# A minibinder for mRNA-decapping enzyme subunit 1

Our target was mRNA-decapping enzyme subunit 1 from Mucorales.

Target sequence: MDLVARKKLNLEVLKRHDPNISDILDQSAHAVVYKFDTEKTSWEKLGYEGVIFLTQGKNAPYFGLYVLNRLSIENFSLHLTDFEEINLTDEFIIYQTSEGVANALWLYEKKDRERILAKILK

Starting binder: GLSEEEYKKIFKKIMKDVEGFLKRYVKDPKKREKILKAVRKVLKSFGPDSSEIDLINLAFNKVQLEIQ

Modelled complex:
Amino acid sequence: MDLVARKKLNLEVLKRHDPNISDILDQSAHAVVYKFDTEKTSWEKLGYEGVIFLTQGKNAPYFGLYVLNRLSIENFSLHLTDFEEINLTDEFIIYQTSEGVANALWLYEKKDRERILAKILK
Amino acid sequence: GLSEEEYKKIFKKIMKDVEGFLKRYVKDPKKREKILKAVRKVLKSFGPDSSEIDLINLAFNKVQLEIQ
Repeated sequence: MDLVARKKLNLEVLKRHDPNISDILDQSAHAVVYKFDTEKTSWEKLGYEGVIFLTQGKNAPYFGLYVLNRLSIENFSLHLTDFEEINLTDEFIIYQTSEGVANALWLYEKKDRERILAKILK
Repeated sequence: GLSEEEYKKIFKKIMKDVEGFLKRYVKDPKKREKILKAVRKVLKSFGPDSSEIDLINLAFNKVQLEIQ
């Protein structure tokens, strides 16, 4: 397995989305993005599923989360300055948008959930 | 990793999924074939030493790169 070639490919993809990205700090193989639907009082898939990367940028905002979508051509992105609070509850990494809407990230791999959250909180 | 037989099955499945994705979002058949060739090449270069999910991610990451 050529880890250098893999990282180079992934970083090239991410830089096309956000040229500020300079490095990949962590990743998880499969994530699903949800929003809370207040009318139905339930989590609803937002339409983004795929590999998630924790990224470092050259300038502010310095850190981000990116999901390279397997469902459509539109990807999910979130800068760590875009939410006020983030926690792991049950199996979900739950955060509030600036508008107060709850969203969640579900990582398929259990070991990745606490690891990535810990890096986000630093 | 994967055995040779497992790798061949996974390779075929991934290429079928990629083709389906491309038919939805890339209208030019010549561009679709060019992207399929590029994805096939990436999968072969990383081979059976990769896990199934790694191969899926590499394939779709290459798709993302080629579409843009």

Every structure and binding effect you will meet here was computed; none was measured.

## Helix 2 and the start of the target chain

We begin with p.Phe46Leu, a variant whose affinity was estimated to be far higher than that of the starting binder, our first reference. In binder helix 2, Phe46 had rested on target Ala5 and Arg6. Leucine kept Arg6 and traded Ala5 for Met1, which binder Val42 now touched too, while binder Ser45 made a backbone hydrogen bond to it. The smaller side chain probably let the helix settle against the target's first residue. This became the reference.

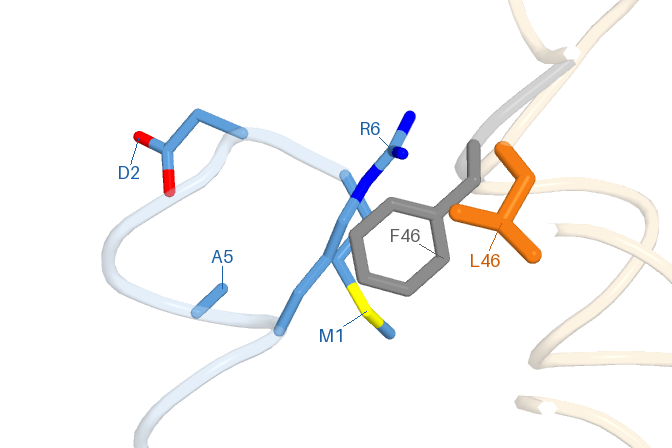
The p.Phe46Leu site with target Met1, Asp2, Ala5 and Arg6, showing the old side chain in gray, the new one in orange and target residues in blue. Only one of the repeated predictions is pictured each time, with dashes for its possible hydrogen bonds; the text follows the consensus of the predictions, so the two can differ.

## Helix 3 and the target's loops

Next, p.Gln64Leu was expected to lower affinity sharply. Gln64, in binder helix 3, had hydrogen-bonded to target Asn75 and the backbone of Asn69. Leucine's side chain could do neither, and the binder adopted a different pose, with Leu64 against target Asn10, Val13, Phe53 and Leu68. Perhaps, in this background, those bonds had held the helix in place.

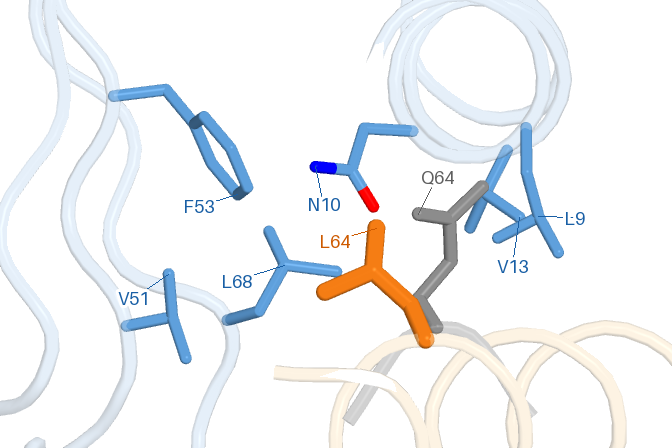
The p.Gln64Leu site with target Asn10, Val13, Phe53 and Leu68, the old binder laid onto the new pose.

With p.Phe60His + p.Leu65Tyr, predicted affinity fell steeply. Binder Phe60 had lain against target Arg70, while Leu65 covered target Glu12, Val13 and Arg16. No reliable placement emerged for the variant, so we had no new contacts to read and could not blame either mutation individually.

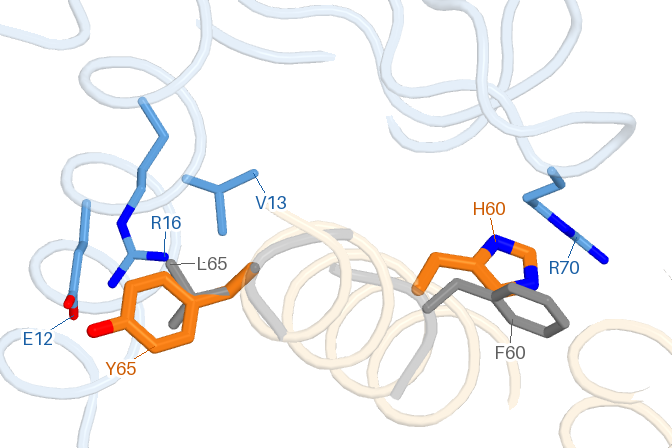
The p.Phe60His + p.Leu65Tyr variant laid onto the earlier pose, with target Glu12, Val13, Arg16 and Arg70.

For p.Ile53Leu, affinity was estimated to be lower than the reference's. This helix 3 residue still touched target Ala29 and now reached Tyr108 as well. Notice that an added contact did not guarantee a gain. Isoleucine's shape may have fitted better, but the contacts did not explain the loss.

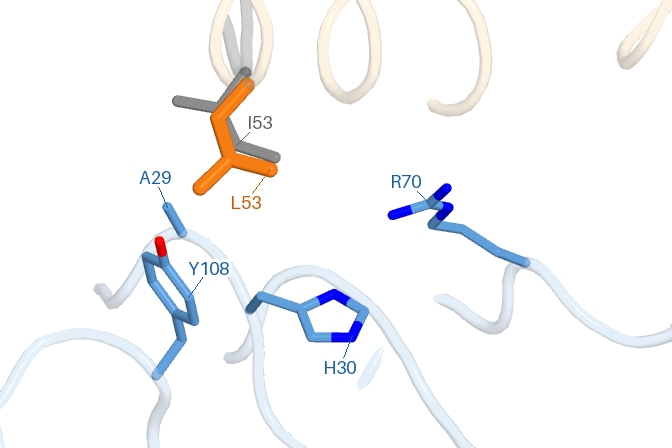
The p.Ile53Leu site with target Ala29, His30, Arg70 and Tyr108.

The pair p.Ser50Gln + p.Asn57Met was expected to weaken binding greatly. Ser50, in a binder loop, had hydrogen-bonded to target Arg6, and binder Asn57 to the backbone of target Ala29 while touching Val51. The variant could not be placed with confidence. Methionine cannot reproduce the amide's bond, and glutamine reaches farther than serine, so either might have disrupted an anchor.

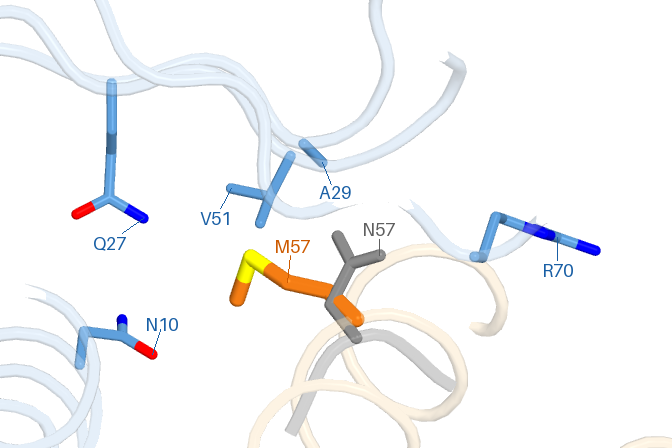
The p.Asn57Met site with target Asn10, Gln27, Ala29, Val51 and Arg70.

We then came to p.Phe60His + p.Gln64Leu, and computed affinity rose. Binder His60 kept phenylalanine's contact with target Arg70, added one with Asn69, and hydrogen-bonded to the Asn69 backbone. Leu64 gave up glutamine's bonds to lie against target Leu68, and binder Ile56 eased away from Arg70.

Remember that p.Gln64Leu alone had fared very poorly. Histidine apparently took over the bond to Asn69, freeing position 64 to be hydrophobic. Both mutations entered the reference.

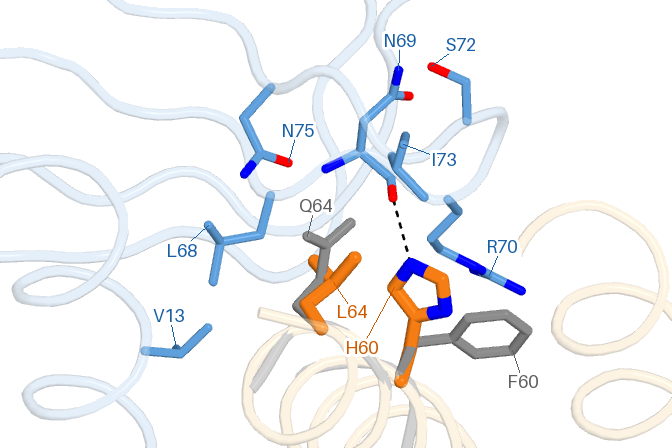
The p.Phe60His + p.Gln64Leu sites with target Val13, Leu68, Asn69, Arg70 and Asn75.

## The binder's helices and the target's Arg6–Arg16 stretch

The p.Leu58Val + p.Gln68Glu variant's affinity was estimated to be far below the new reference's. Binder Leu58 had leaned on target Arg6, whereas the shorter valine only grazed Met1 and Leu9. At the binder's tip, Gln68 had brushed target Arg16, His17 and Asn75; glutamate merely brushed Arg16, forming no salt bridge. Binder Ile56 regained Arg70, but Leu65 lost its packing on Arg16. Poorer cover of Arg6 and Arg16 was a plausible cause.

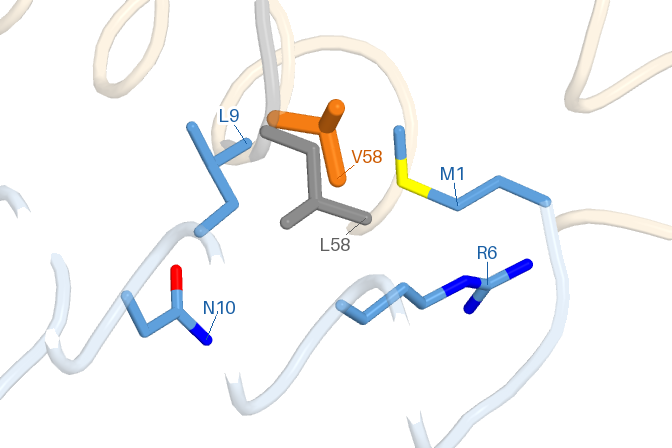
The p.Leu58Val site with target Met1, Arg6, Leu9 and Asn10.

The mutation p.Ile10Val was expected to leave affinity about intact. Neither side chain at this spot in binder helix 1 made lasting contact with the target, which probably explained the tolerance. Binder Gln68 did settle onto target Arg16, without evident benefit, and the reference kept isoleucine.

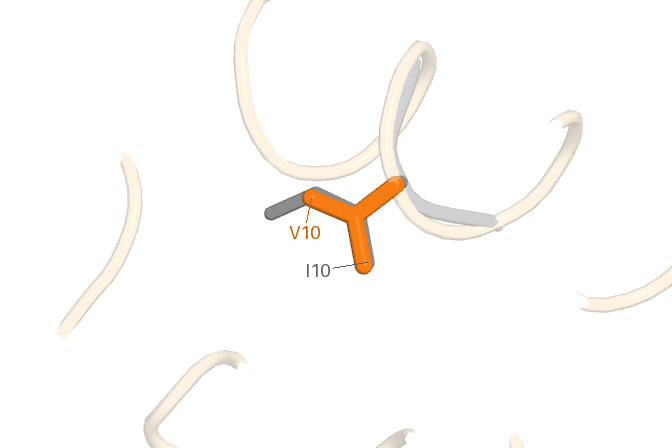
The p.Ile10Val site, with no target residue close enough to be drawn.

Under p.Leu46Gln + p.Leu64Asn, modelled affinity dropped a long way. Binder Gln46 still touched target Met1 but exchanged packing on Arg6 for a hydrogen bond. Asn64 left target Leu68 and bonded to Asn75, and binder Ser45 gained a bond to the Met1 backbone. Meanwhile, binder His60 lost its hold on target Asn69. New hydrogen bonds must displace water, and these apparently did not repay what was lost.

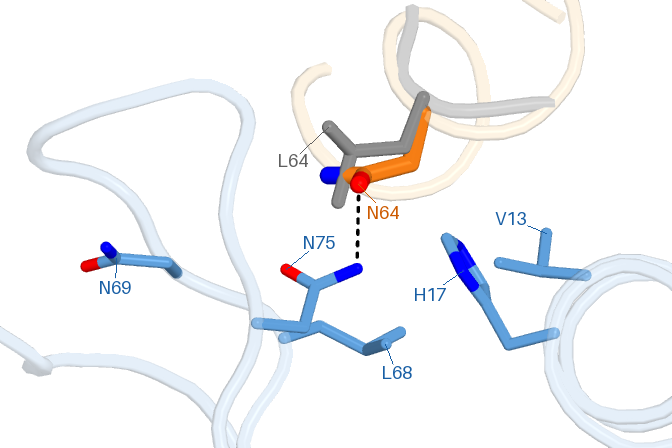
The p.Leu64Asn site with target Val13, His17, Leu68, Asn69 and Asn75.

For p.Leu46Tyr + p.Leu58Ala, estimated affinity was much lower than the reference's. Binder Tyr46 touched target Met1 and Arg6, as leucine had, but Ala58 no longer reached Arg6 or any steady partner. The pose shifted, and binder His60 stopped packing against target Asn69. A ring at 46 may have been too bulky, or alanine too small; this pair could not tell us which.

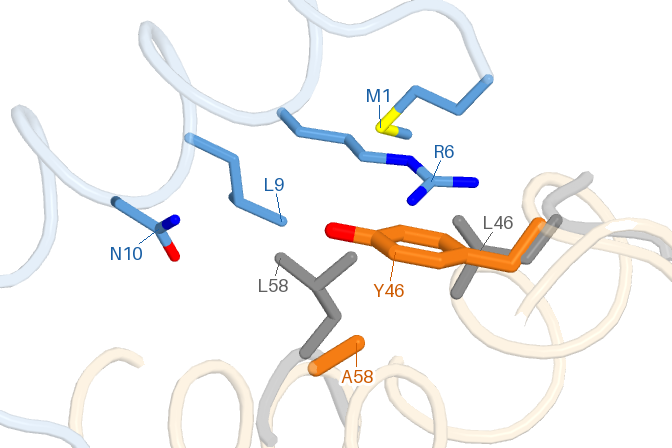
The p.Leu46Tyr + p.Leu58Ala sites with target Met1, Arg6, Leu9 and Asn10.

Together, p.Ser45Leu + p.Leu65Arg were expected to reduce affinity severely. Binder Ser45 had bonded to target Met1 through its backbone, and Leu65 had covered target Glu12, Val13 and Arg16. The variant yielded no trustworthy pose. We could only speculate that leucine crowded Met1, or that arginine's charge was unwelcome beside Arg16 despite the nearby Glu12.

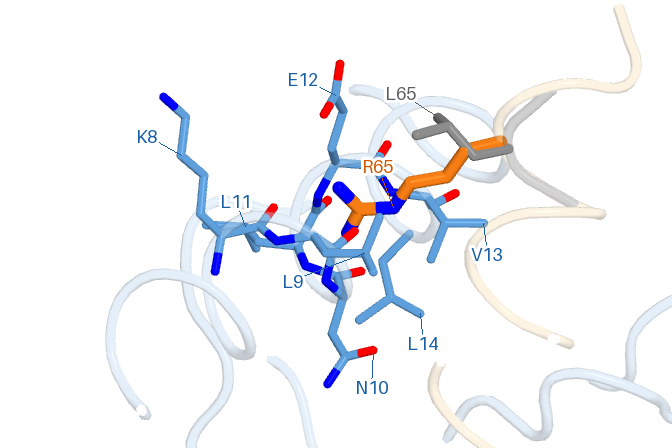
The p.Leu65Arg site laid onto the earlier pose, with target residues including Leu9, Glu12 and Val13.

## The surfaces around target Arg70 and Arg6

When the binder carried p.Ile56Lys + p.His60Trp, its predicted affinity fell heavily. Binder Ile56 had only skimmed target Arg70, while His60 had engaged both Arg70 and Asn69. Again, the complex could not be modelled confidently. Lysine might have been repelled by Arg70, and tryptophan might have been too large to make histidine's backbone bond.

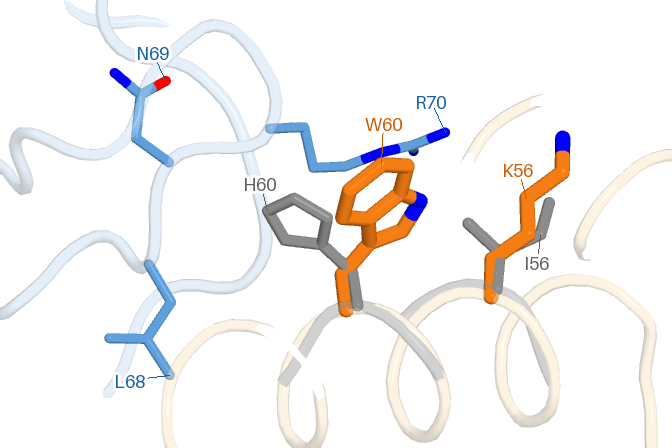
The p.Ile56Lys + p.His60Trp variant laid onto the earlier pose, with target Leu68, Asn69 and Arg70.

The affinity of p.Asp54Val + p.His60Glu was estimated to be far beneath that of the reference. Binder Asp54 had formed a salt bridge with target Arg6; Val54 instead touched Ile73. Glu60 abandoned target Asn69 and Arg70 to touch Val13, form a salt bridge with Arg16 and hydrogen-bond to His17. These attractive-sounding contacts belonged to a different pose, suggesting that the binder had lost what oriented it.

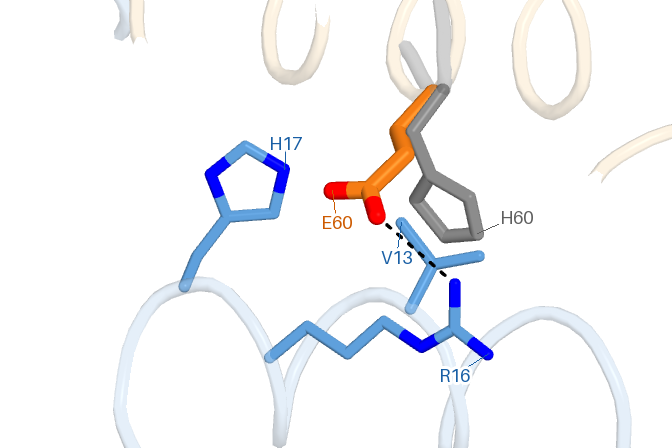
The p.His60Glu site with target Val13, Arg16 and His17, the old binder laid onto the new pose.

Then p.Leu46Ile + p.Lys62Arg was expected to cost a great deal of affinity. Binder Ile46 lost leucine's contacts with target Met1 and Arg6, and Arg62 lost lysine's faint touch on Leu9. As the pose shifted, binder His60 and Leu65 stopped packing on target Asn69 and Arg16, respectively. Isoleucine branches closer to the backbone and may have fitted poorly, though its effect was not isolated.

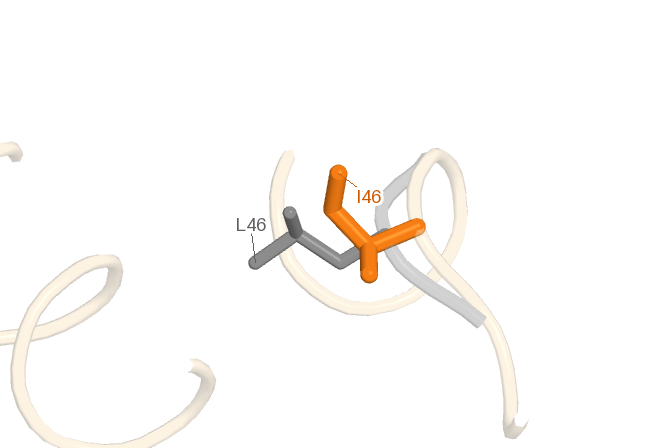
The p.Leu46Ile site, the old binder laid onto the new pose, with no target residue close enough to be drawn.

## The binder's tip and helix 1

With p.Leu65Tyr + p.Gln68Lys, computed affinity went up. Binder Tyr65 preserved leucine's contacts with target Glu12, Val13 and Arg16, including the backbone bond to Arg16. Lys68 lay against target Arg16 and His17, which glutamine had only brushed. Elsewhere, binder Val42 reached target Leu9, Asn61 reached Val13, and the Leu64 backbone bonded to His17, although His60 gave up its packing on Asn69.

The broad ring and lysine's long chain may together have seated this end more snugly. Tyr65 had appeared earlier in a poorly scoring pair, when positions 64 and 68 were glutamines, so context seemed to matter. Both mutations were carried forward.

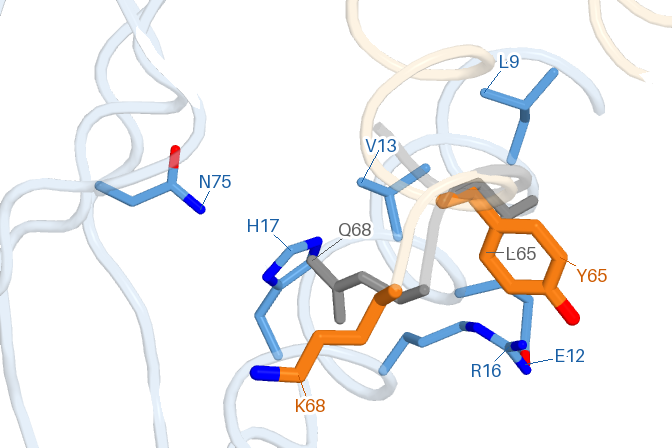
The p.Leu65Tyr + p.Gln68Lys sites with target Glu12, Val13, Arg16 and His17.

The p.Phe21Ser variant's affinity was estimated to be far lower than this reference's. Phe21, in binder helix 1, had covered target Ser72 and Ile73, while serine made no sustained contact. With only one mutation, the inference was more direct: this target loop appeared to need a large nonpolar partner.

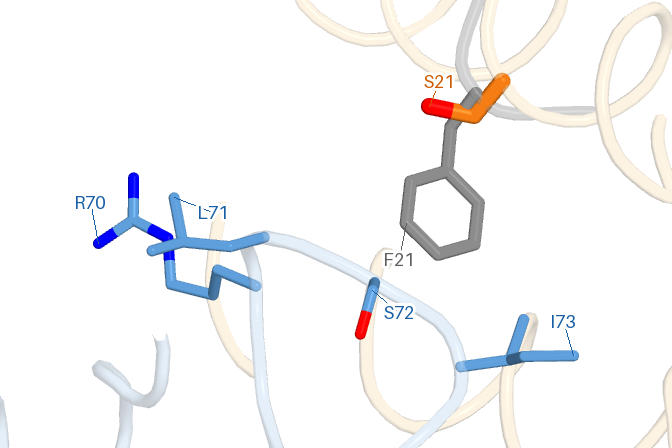
The p.Phe21Ser site with target Arg70, Leu71, Ser72 and Ile73.

## What this target wants

The best design was p.Phe46Leu + p.Phe60His + p.Gln64Leu + p.Leu65Tyr + p.Gln68Lys. It had a confidently modelled interface and was predicted to bind far better than the starting binder.

Final binder: GLSEEEYKKIFKKIMKDVEGFLKRYVKDPKKREKILKAVRKVLKSLGPDSSEIDLINLAHNKVLYEIK

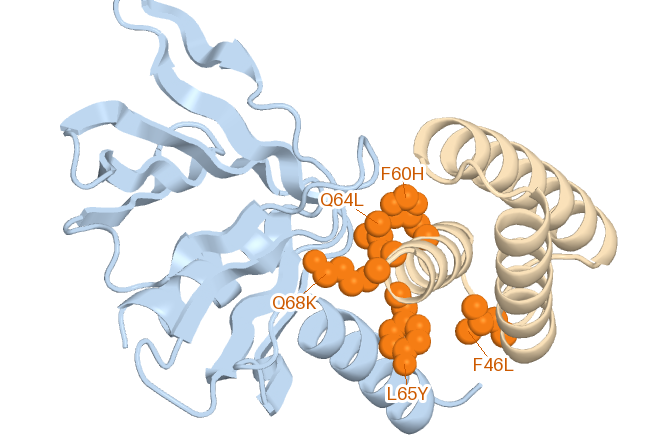
The final complex, with the target pale blue, the binder pale orange and side chains that differ from the start as orange spheres.

So what did the predictions favor? Around target Arg6, they favored binder leucines at 46 and 58 for packing, with Ser50 and Asp54 as polar partners. Beside target Ala29, they preferred Ile53 to leucine, with Asn57 bonding to the backbone. Binder His60 and Leu64 worked as a pair, one bonding to target Asn69 and the other covering Leu68, while binder Asn61 bonded to target Asn10. Tyr65 with Lys68 suited the target's Glu12–His17 stretch, and aromatic Phe21, alongside Tyr25, covered target Ser72 and Ile73.

The predictions argued against shrinking binder Phe21, or installing Leu64 with no replacement for the bond to target Asn69. More tentatively, since these mutations came in pairs, they disfavored shortening Leu58, replacing Leu46 or His60, removing the polar side chains at 50, 54 and 57, and putting positive charge at 56 or 65. Above all, they favored mutations that added contact while preserving the binder's pose.